How does a binder grip a surface where greasy side chains sit among charged ones? This site on the clostridial V-type ATP synthase subunit F mixes leucines and a valine with glutamates, a lysine and an arginine, across helices and an adjoining loop. Covering the hydrocarbon risks stripping water from the charges beside it. All structures and binding effects here are computed, not measured.

Target: MNRVAVIGDRDSVMGFRALGMESMEATSRTDILACLERVVGEGYAVVFITEPAAALVMDKIAELRPLRLPAVVPIPSTHGSLGIGMEQVKETVKKAVGIDILGFDS

Starting nanobody: EVQLVESGGGLVQPGGSLTLSCAASGSNLLIYIMAWYRQAPGKKRELVAEIRFDGDAKYMDSVKGRFTISRDNAKNSVYLQMNSLRAEDTAVYYCAARRLFSDSDDYSHWGQGTLVTVSS

Predicted complex (target, then binder):
């Protein structure tokens, strides 16, 4: 019901599959736009997008701003391999969807 | 590929009302921005109303308060309710679609049009 995706470079998105999120590797504007189209068309609740990926499609993200769903949340890209970025993203997700829904503190 | 078919056009007296319908097939309208355009004889085609998939709508100034665009994503359809019709509203009305996430803002999908004539 509350589908959540993450869009970005491989290193930034790789760990999110273990958290039950759909990881969508995309680094070109064309591929990122295709991912955004999918998440809007399939009714996702939240999409996280790495900051470098978001920069390539800022114009289209701005067009989504009046929408209530999906929530488009930028996240940093450089911390995915060190585990530190995962904790920061877990905090961001907890704030966006509520602390107990996803069970991240378990 | 989305295909668009308009209906509901006809002859109506000034002050009357009509509802135009646009049925889509071949693709889900959820990822499209939808619009109604019109073209009167000898005039350029002009945007009448535009609606995003979330229901946010924009209108040309001359139809604000008289026309309402709506969409029903479950029925894959878009509507234009036209009230308080005037002779100047006489035109062929076209349903149009553009993809939300295209690099182009141009409408690329068009119906064949439906004629609305406002005359005594």
């Amino acid at each position: 019901m509350n589908r959540v995706a993450v869009i970005g470079d491989r290193d930034s998105v790789m760990g999110f599959r273990a958290l039950g999120m759909e990881s969508m590797e995309a680094t070109s504007r064309t591929d990122i736009l295709a991912c955004l189209e999918r998440v809007v068309g399939e009714g996702y609740a939240v999409v996280f997008i790495t900051e470098p990926a978001a920069a390539l499609v800022m114009d289209k993200i701005a067009e989504l701003r009046p929408l209530r769903l999906p929530a488009v949340v930028p996240i940093p890209s450089t911390h995915g391999s060190l585990g530190i970025g995962m904790e920061q993203v877990k905090e961001t997700v907890k704030k966006a969807v509520g602390i107990d829904i996803l069970g991240f503190d378990s | 590929e989305v295909q668009l078919v308009e209906s509901g056009g006809g002859l109506v007296q000034p002050g009357g009302s009509l509802t135009l319908s646009c049925a889509a097939s071949g693709s889900n309208l959820l990822i499209y921005i939808m619009a109604w355009y019109r073209q009167a004889p000898g005039k350029k085609r002009e945007l009448v109303a535009e609606i995003r998939f979330d229901g946010d709508a924009k209108y040309m100034d001359s139809v604000k308060g008289r026309f309402t665009i709506s969409r029903d994503n479950a029925k894959n359809s878009v509507y234009l309710q036209m009230n308080s019709l005037r002779a100047e509203d006489t035109a062929v009305y076209y349903c149009a679609a553009r993809r939300l996430f295209s690099d182009s803002d141009d409408y690329s999908h068009w119906g064949q049009g439906t004629l609305v004539t406002v005359s005594s």

Numbering runs sequentially along each chain, without an antibody scheme. Each candidate makes swaps in the template, the best binder so far, within its binding loops CDR1, CDR2 and CDR3.

Does I31R make the binder stick better to the target?

Prediction: No, it makes binding worse. In CDR1, I31 rests against target E37. Arginine might seem a natural partner for that glutamate, but the candidate has no reliable bound arrangement.

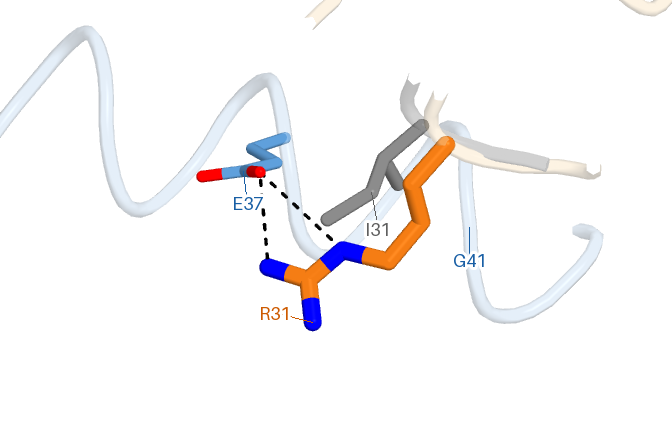
I31R near target E37 and G41, with the old side chain gray, the new one orange and target residues blue. Dashes in these pictures mark polar contacts in a single prediction; only those that persist from model to model count as bonds in the text.

Does F53Y represent an improvement in binding?

Prediction: No, a regression. In CDR2, F53 lies against target L67. Tyrosine's added hydroxyl may be awkward beside leucine, though the candidate's placement is too uncertain to tell.

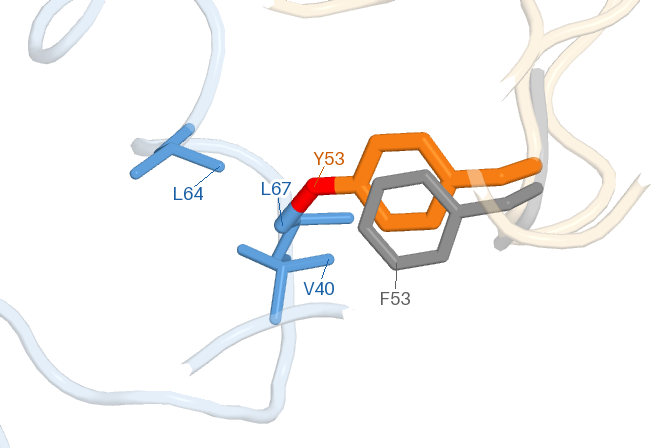
F53Y near target V40, L64 and L67.

Is combining I31E, R52N and L100N an upgrade or a downgrade?

Prediction: A downgrade. Binder I31 touches target E37, R52 hydrogen-bonds to the backbone of target E63, and the L100 backbone bonds to target K60. No dependable complex emerges, and the blame cannot be divided among the swaps.

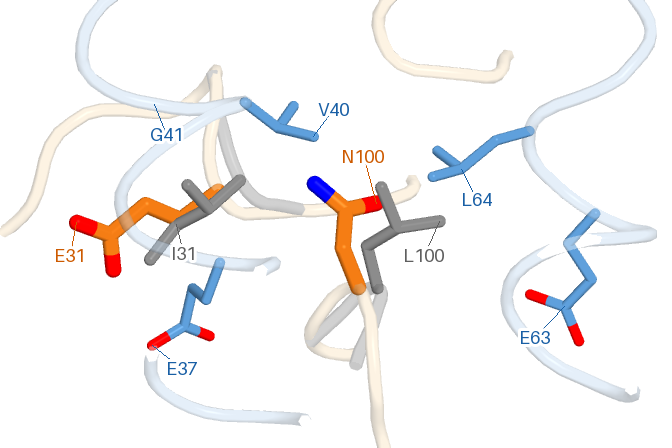
L100N and I31E laid onto the template's pose, near target E37, V40, G41, E63 and L64.

Thinking about R99S for the binder: worth it?

Prediction: Not for binding; no change is expected. In CDR3, R99 forms a salt bridge with target E37, which serine only grazes. Elsewhere, binder L30 leaves target G41, while CDR2 gains contacts with target E63 and P66, including a salt bridge from R52. These shifts may offset one another. The template keeps R99.

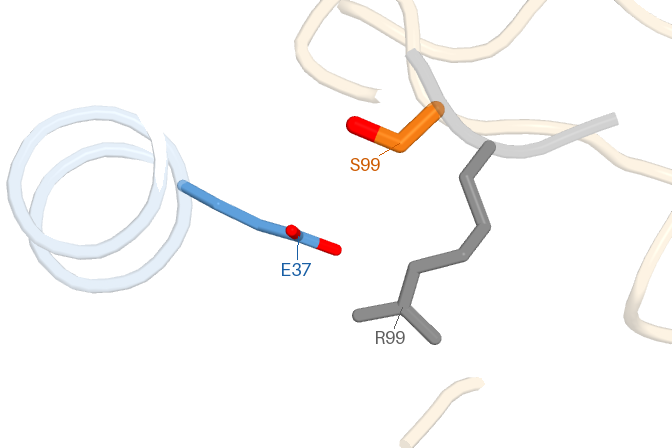
R99S beside target E37.

Gain, loss or no change from F101Y?

Prediction: Loss. In CDR3, F101 nestles among target L33, L36, E37, V40, K60 and L64. Tyrosine leaves the docking uncertain, plausibly because this largely nonpolar pocket accommodates a hydroxyl poorly.

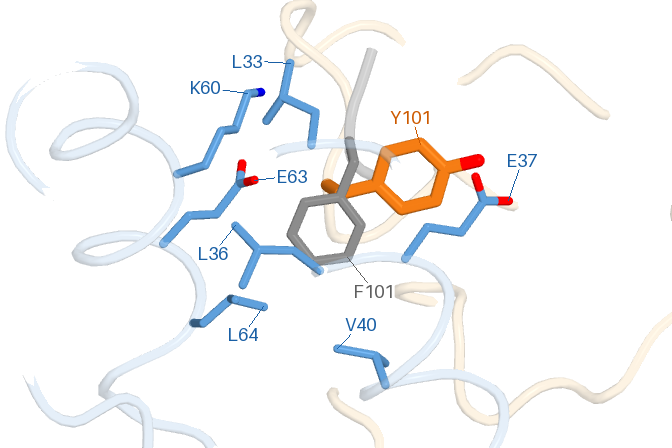
F101Y among target L33, L36, V40 and L64.

Would you expect D54S to make the binder stick better?

Prediction: Yes, it greatly improves binding. In CDR2, D54 touches target L67, whereas serine settles against target P66. Binder R52 gains a salt bridge with target E63, while binder L30 leaves target G41. A small neutral residue may help this version of the loop seat itself. This candidate becomes the template.

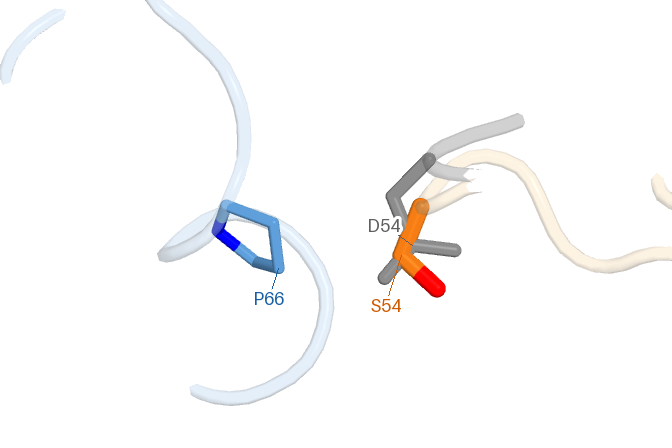
D54S beside target P66, with the old binder laid onto the new pose.

Is F101I an improvement in binding?

Prediction: No, a large regression. The binder ring's contacts across the target helices give way to an uncertain placement. Isoleucine is greasy but shorter and branched, suggesting that the pocket needs shape as well as hydrophobicity.

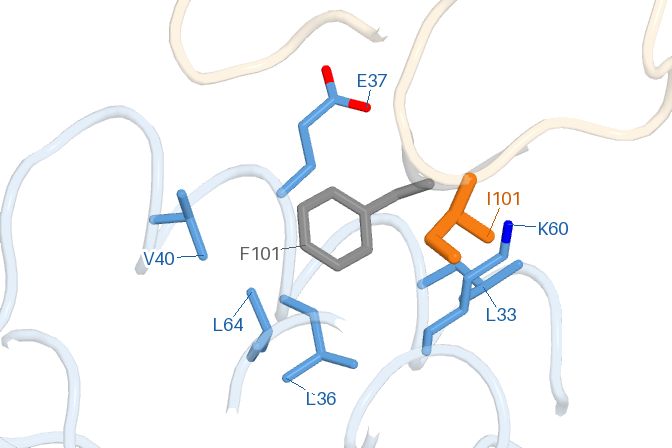
F101I laid onto the template's pose, among target L33, L36, V40 and L64.

Is D103E an upgrade or a downgrade?

Prediction: A steep downgrade. Both acids at this CDR3 position form a salt bridge with target R29, so the contacts do not explain the drop. Glutamate's extra methylene may make the pairing geometrically costlier.

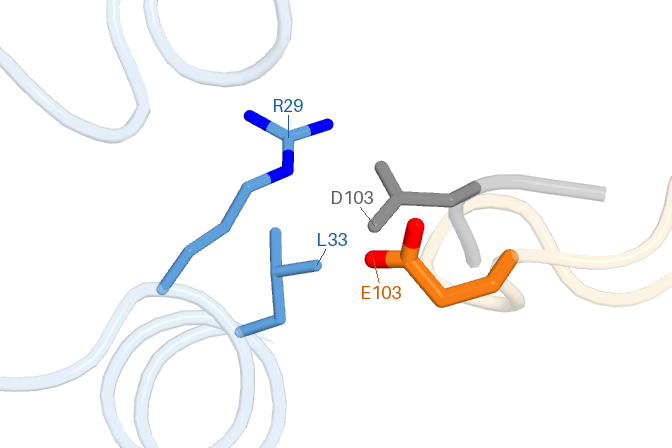
D103E near target R29 and L33.

Thinking about F53Y, S54D and R98K together: worth it?

Prediction: Probably not; binding is expected to fall sharply. Binder F53 and S54 touch target L67 and P66 respectively, while R98 in CDR3 has no consistent target partner. The candidate cannot be placed reliably. Earlier comparisons cast suspicion on both CDR2 swaps, but R98K is not tested alone.

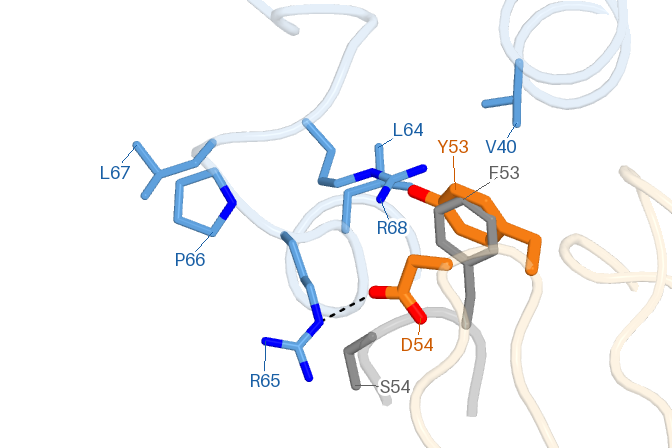
F53Y and S54D near target V40 and L64 through R68.

Gain, loss or no change from I31R, now alongside S54?

Prediction: A large loss. Binder I31 now touches both E37 and V40 on the target, and arginine again yields no trustworthy complex. Compact nonpolar packing seems more useful here than an opposite charge.

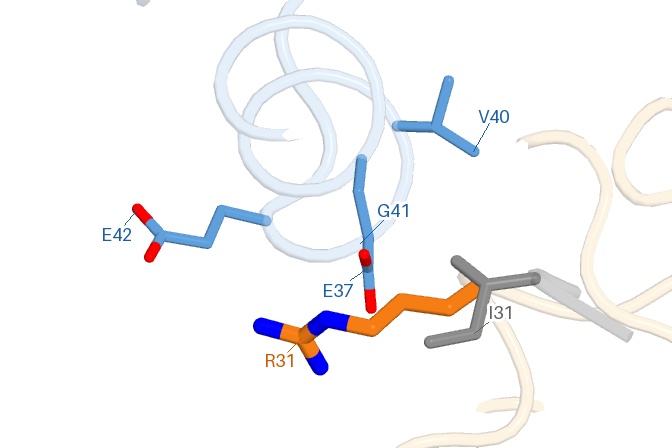
I31R near target E37, V40, G41 and E42.

Does R52N help the binder hold the target?

Prediction: No, it makes binding much worse. Binder R52 forms a salt bridge with target E63, and with asparagine the bound position is unclear. The shorter, neutral side chain probably lacks both the reach and the charge required.

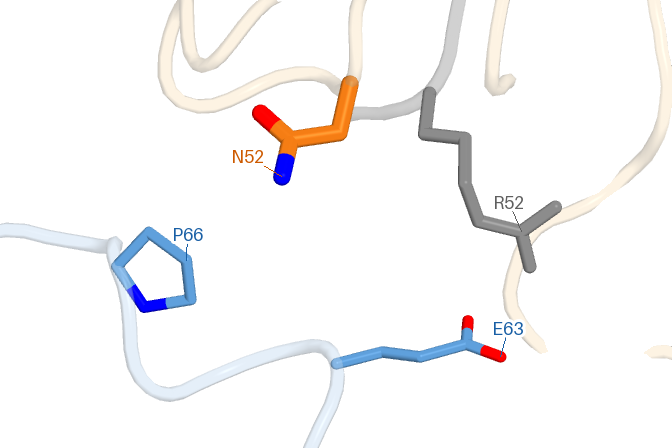
R52N near target E63 and P66.

Does D103L represent an improvement?

Prediction: No, a large regression. Leucine cannot reproduce the salt bridge from binder D103 to target R29, and no convincing fit emerges. Together with D103E, this suggests that both charge and length matter.

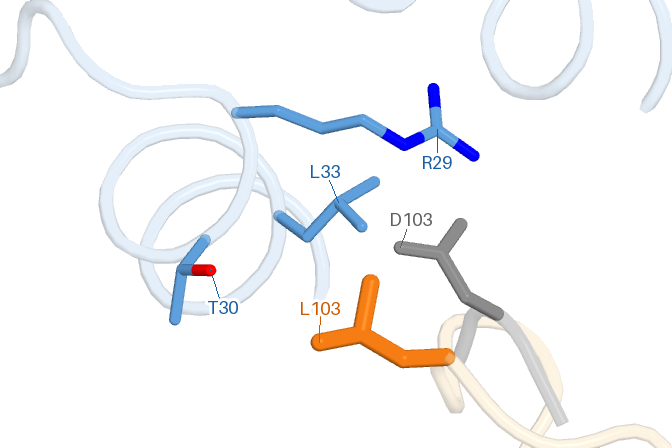
D103L near target R29, T30 and L33.

For binding, is F53R an upgrade or a downgrade?

Prediction: An upgrade. Arginine keeps phenylalanine's contact with target L67, adds target L64 and hydrogen-bonds to the backbone of target L69. Its hydrocarbon stem presumably suits the leucines while its tip supplies the bond. Binder N28 also gains a hydrogen bond to the backbone of target G41. R53 joins S54 in the template.

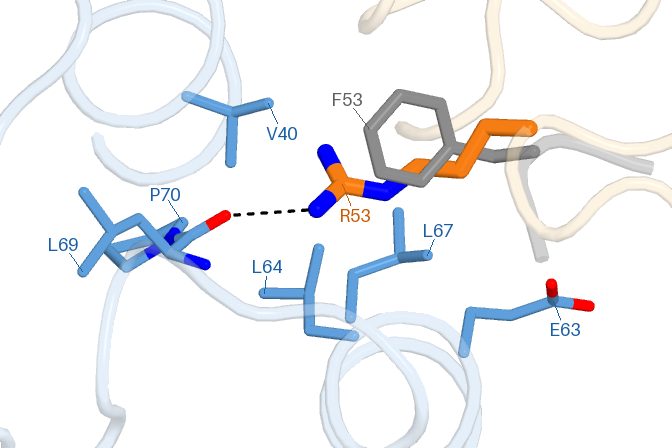
F53R near target L64, L67 and L69.

Thinking about S54D on this template: worth it?

Prediction: Not for binding; little change is expected. Binder S54 now only brushes target L67, while aspartate rests against target P66 and L67. Serine's advantage beside binder F53 is not evident beside R53, suggesting that these neighbors influence each other. S54 stays.

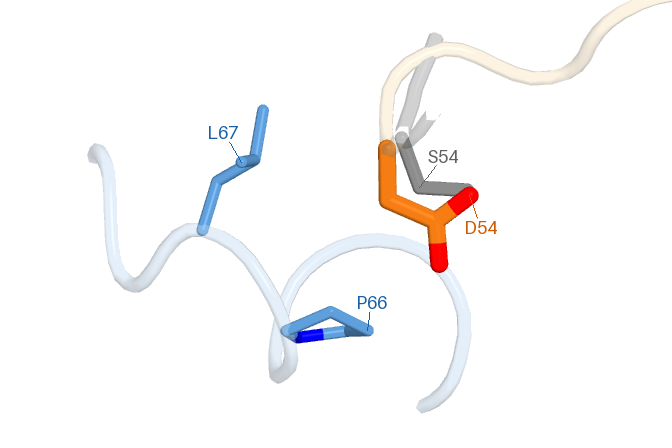
S54D beside target P66 and L67.

Gain, loss or no change from R53Y?

Prediction: Loss. Tyrosine still meets target L64 and L67 but lacks arginine's bond to the target L69 backbone. Binder I31 also loses touch with target V40. Either change could contribute.

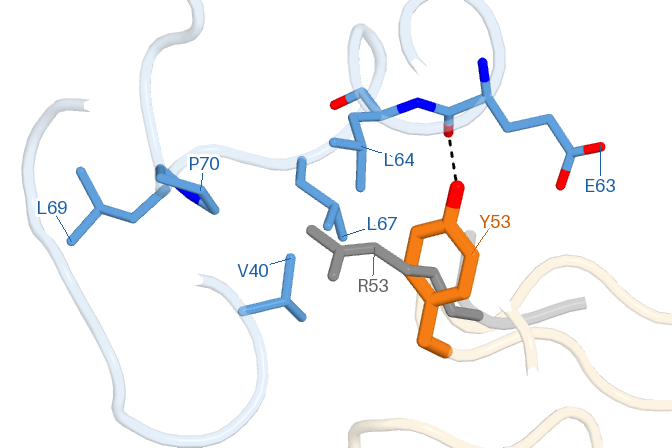
R53Y near target L64, L67 and L69.

Does L30Q make the binder stick better?

Prediction: No, binding stays roughly where it was. At this CDR1 position, leucine and glutamine both merely skim target V40, so there is probably little packing to lose. The template keeps L30.

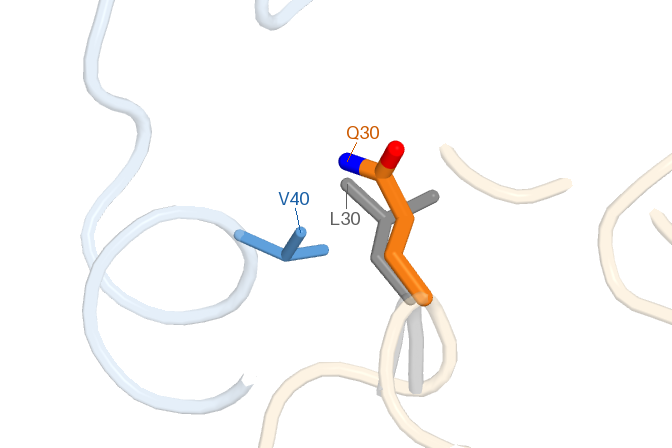
L30Q beside target V40.

Is L30Y an improvement in binding?

Prediction: No, a large regression. Leucine's glancing contact with target V40 gives way to no consistent contact, and binder R53 loses target L64. The bulky ring may disturb the loops indirectly.

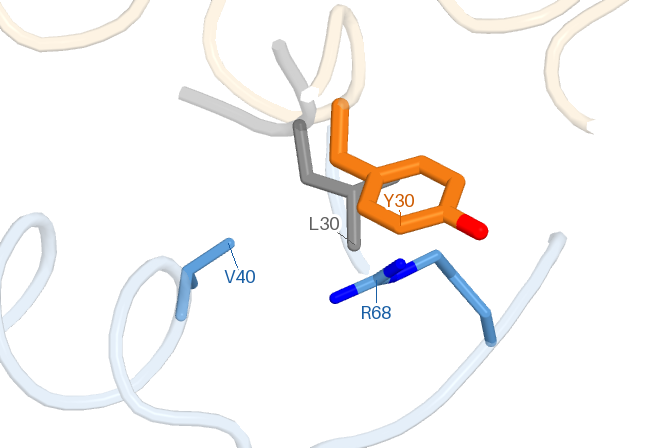
L30Y near target V40 and R68.

Is combining N28T, R53L and R99N an upgrade or a downgrade?

Prediction: An upgrade. In CDR1, T28 leans on target G41 in place of asparagine's hydrogen bond. Binder L53 keeps target L67, a natural hydrophobic match, but gives up target L64 and L69. Binder N99 replaces the salt bridge to target E37 with a hydrogen bond, and binder F101 loses target K60. These contacts do not readily explain the gain, and no single swap can take the credit. All three enter the template.

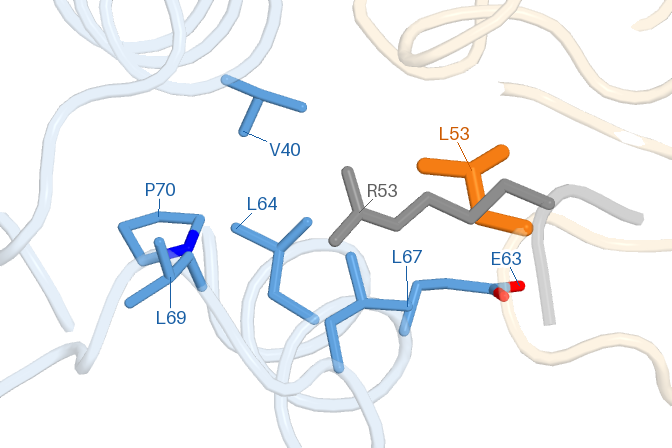
R53L near target L64, L67 and L69.

The best design overall carries N28T, F53L, D54S and R99N, and is predicted to bind far better than the start, with a confidently modelled interface.

Final nanobody: EVQLVESGGGLVQPGGSLTLSCAASGSTLLIYIMAWYRQAPGKKRELVAEIRLSGDAKYMDSVKGRFTISRDNAKNSVYLQMNSLRAEDTAVYYCAARNLFSDSDDYSHWGQGTLVTVSS

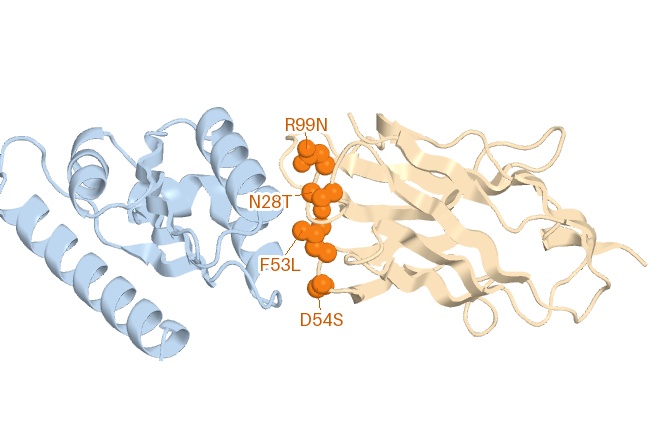
The final complex, with the target pale blue, the binder pale orange and side chains that differ from the start as orange spheres.

What does this target want from a binder?

The predictions favor a hydrophobic center flanked by well-fitted charges. Binder F101 fills the pocket around target L33, L36, V40 and L64, and binder I31 covers target E37 and V40. Binder R52 pairs with target E63, and the short acid at binder D103 pairs with target R29.

Other binder positions allow more choice. At 53, the predictions favor arginine, or leucine in company with T28 and N99. Serine is the safer option at 54, although its advantage depends on context, and 99 can be polar without being charged. They argue against tyrosine at 30, 53 or 101, isoleucine at 101, arginine at 31, asparagine at 52, and a longer acid or a leucine at 103.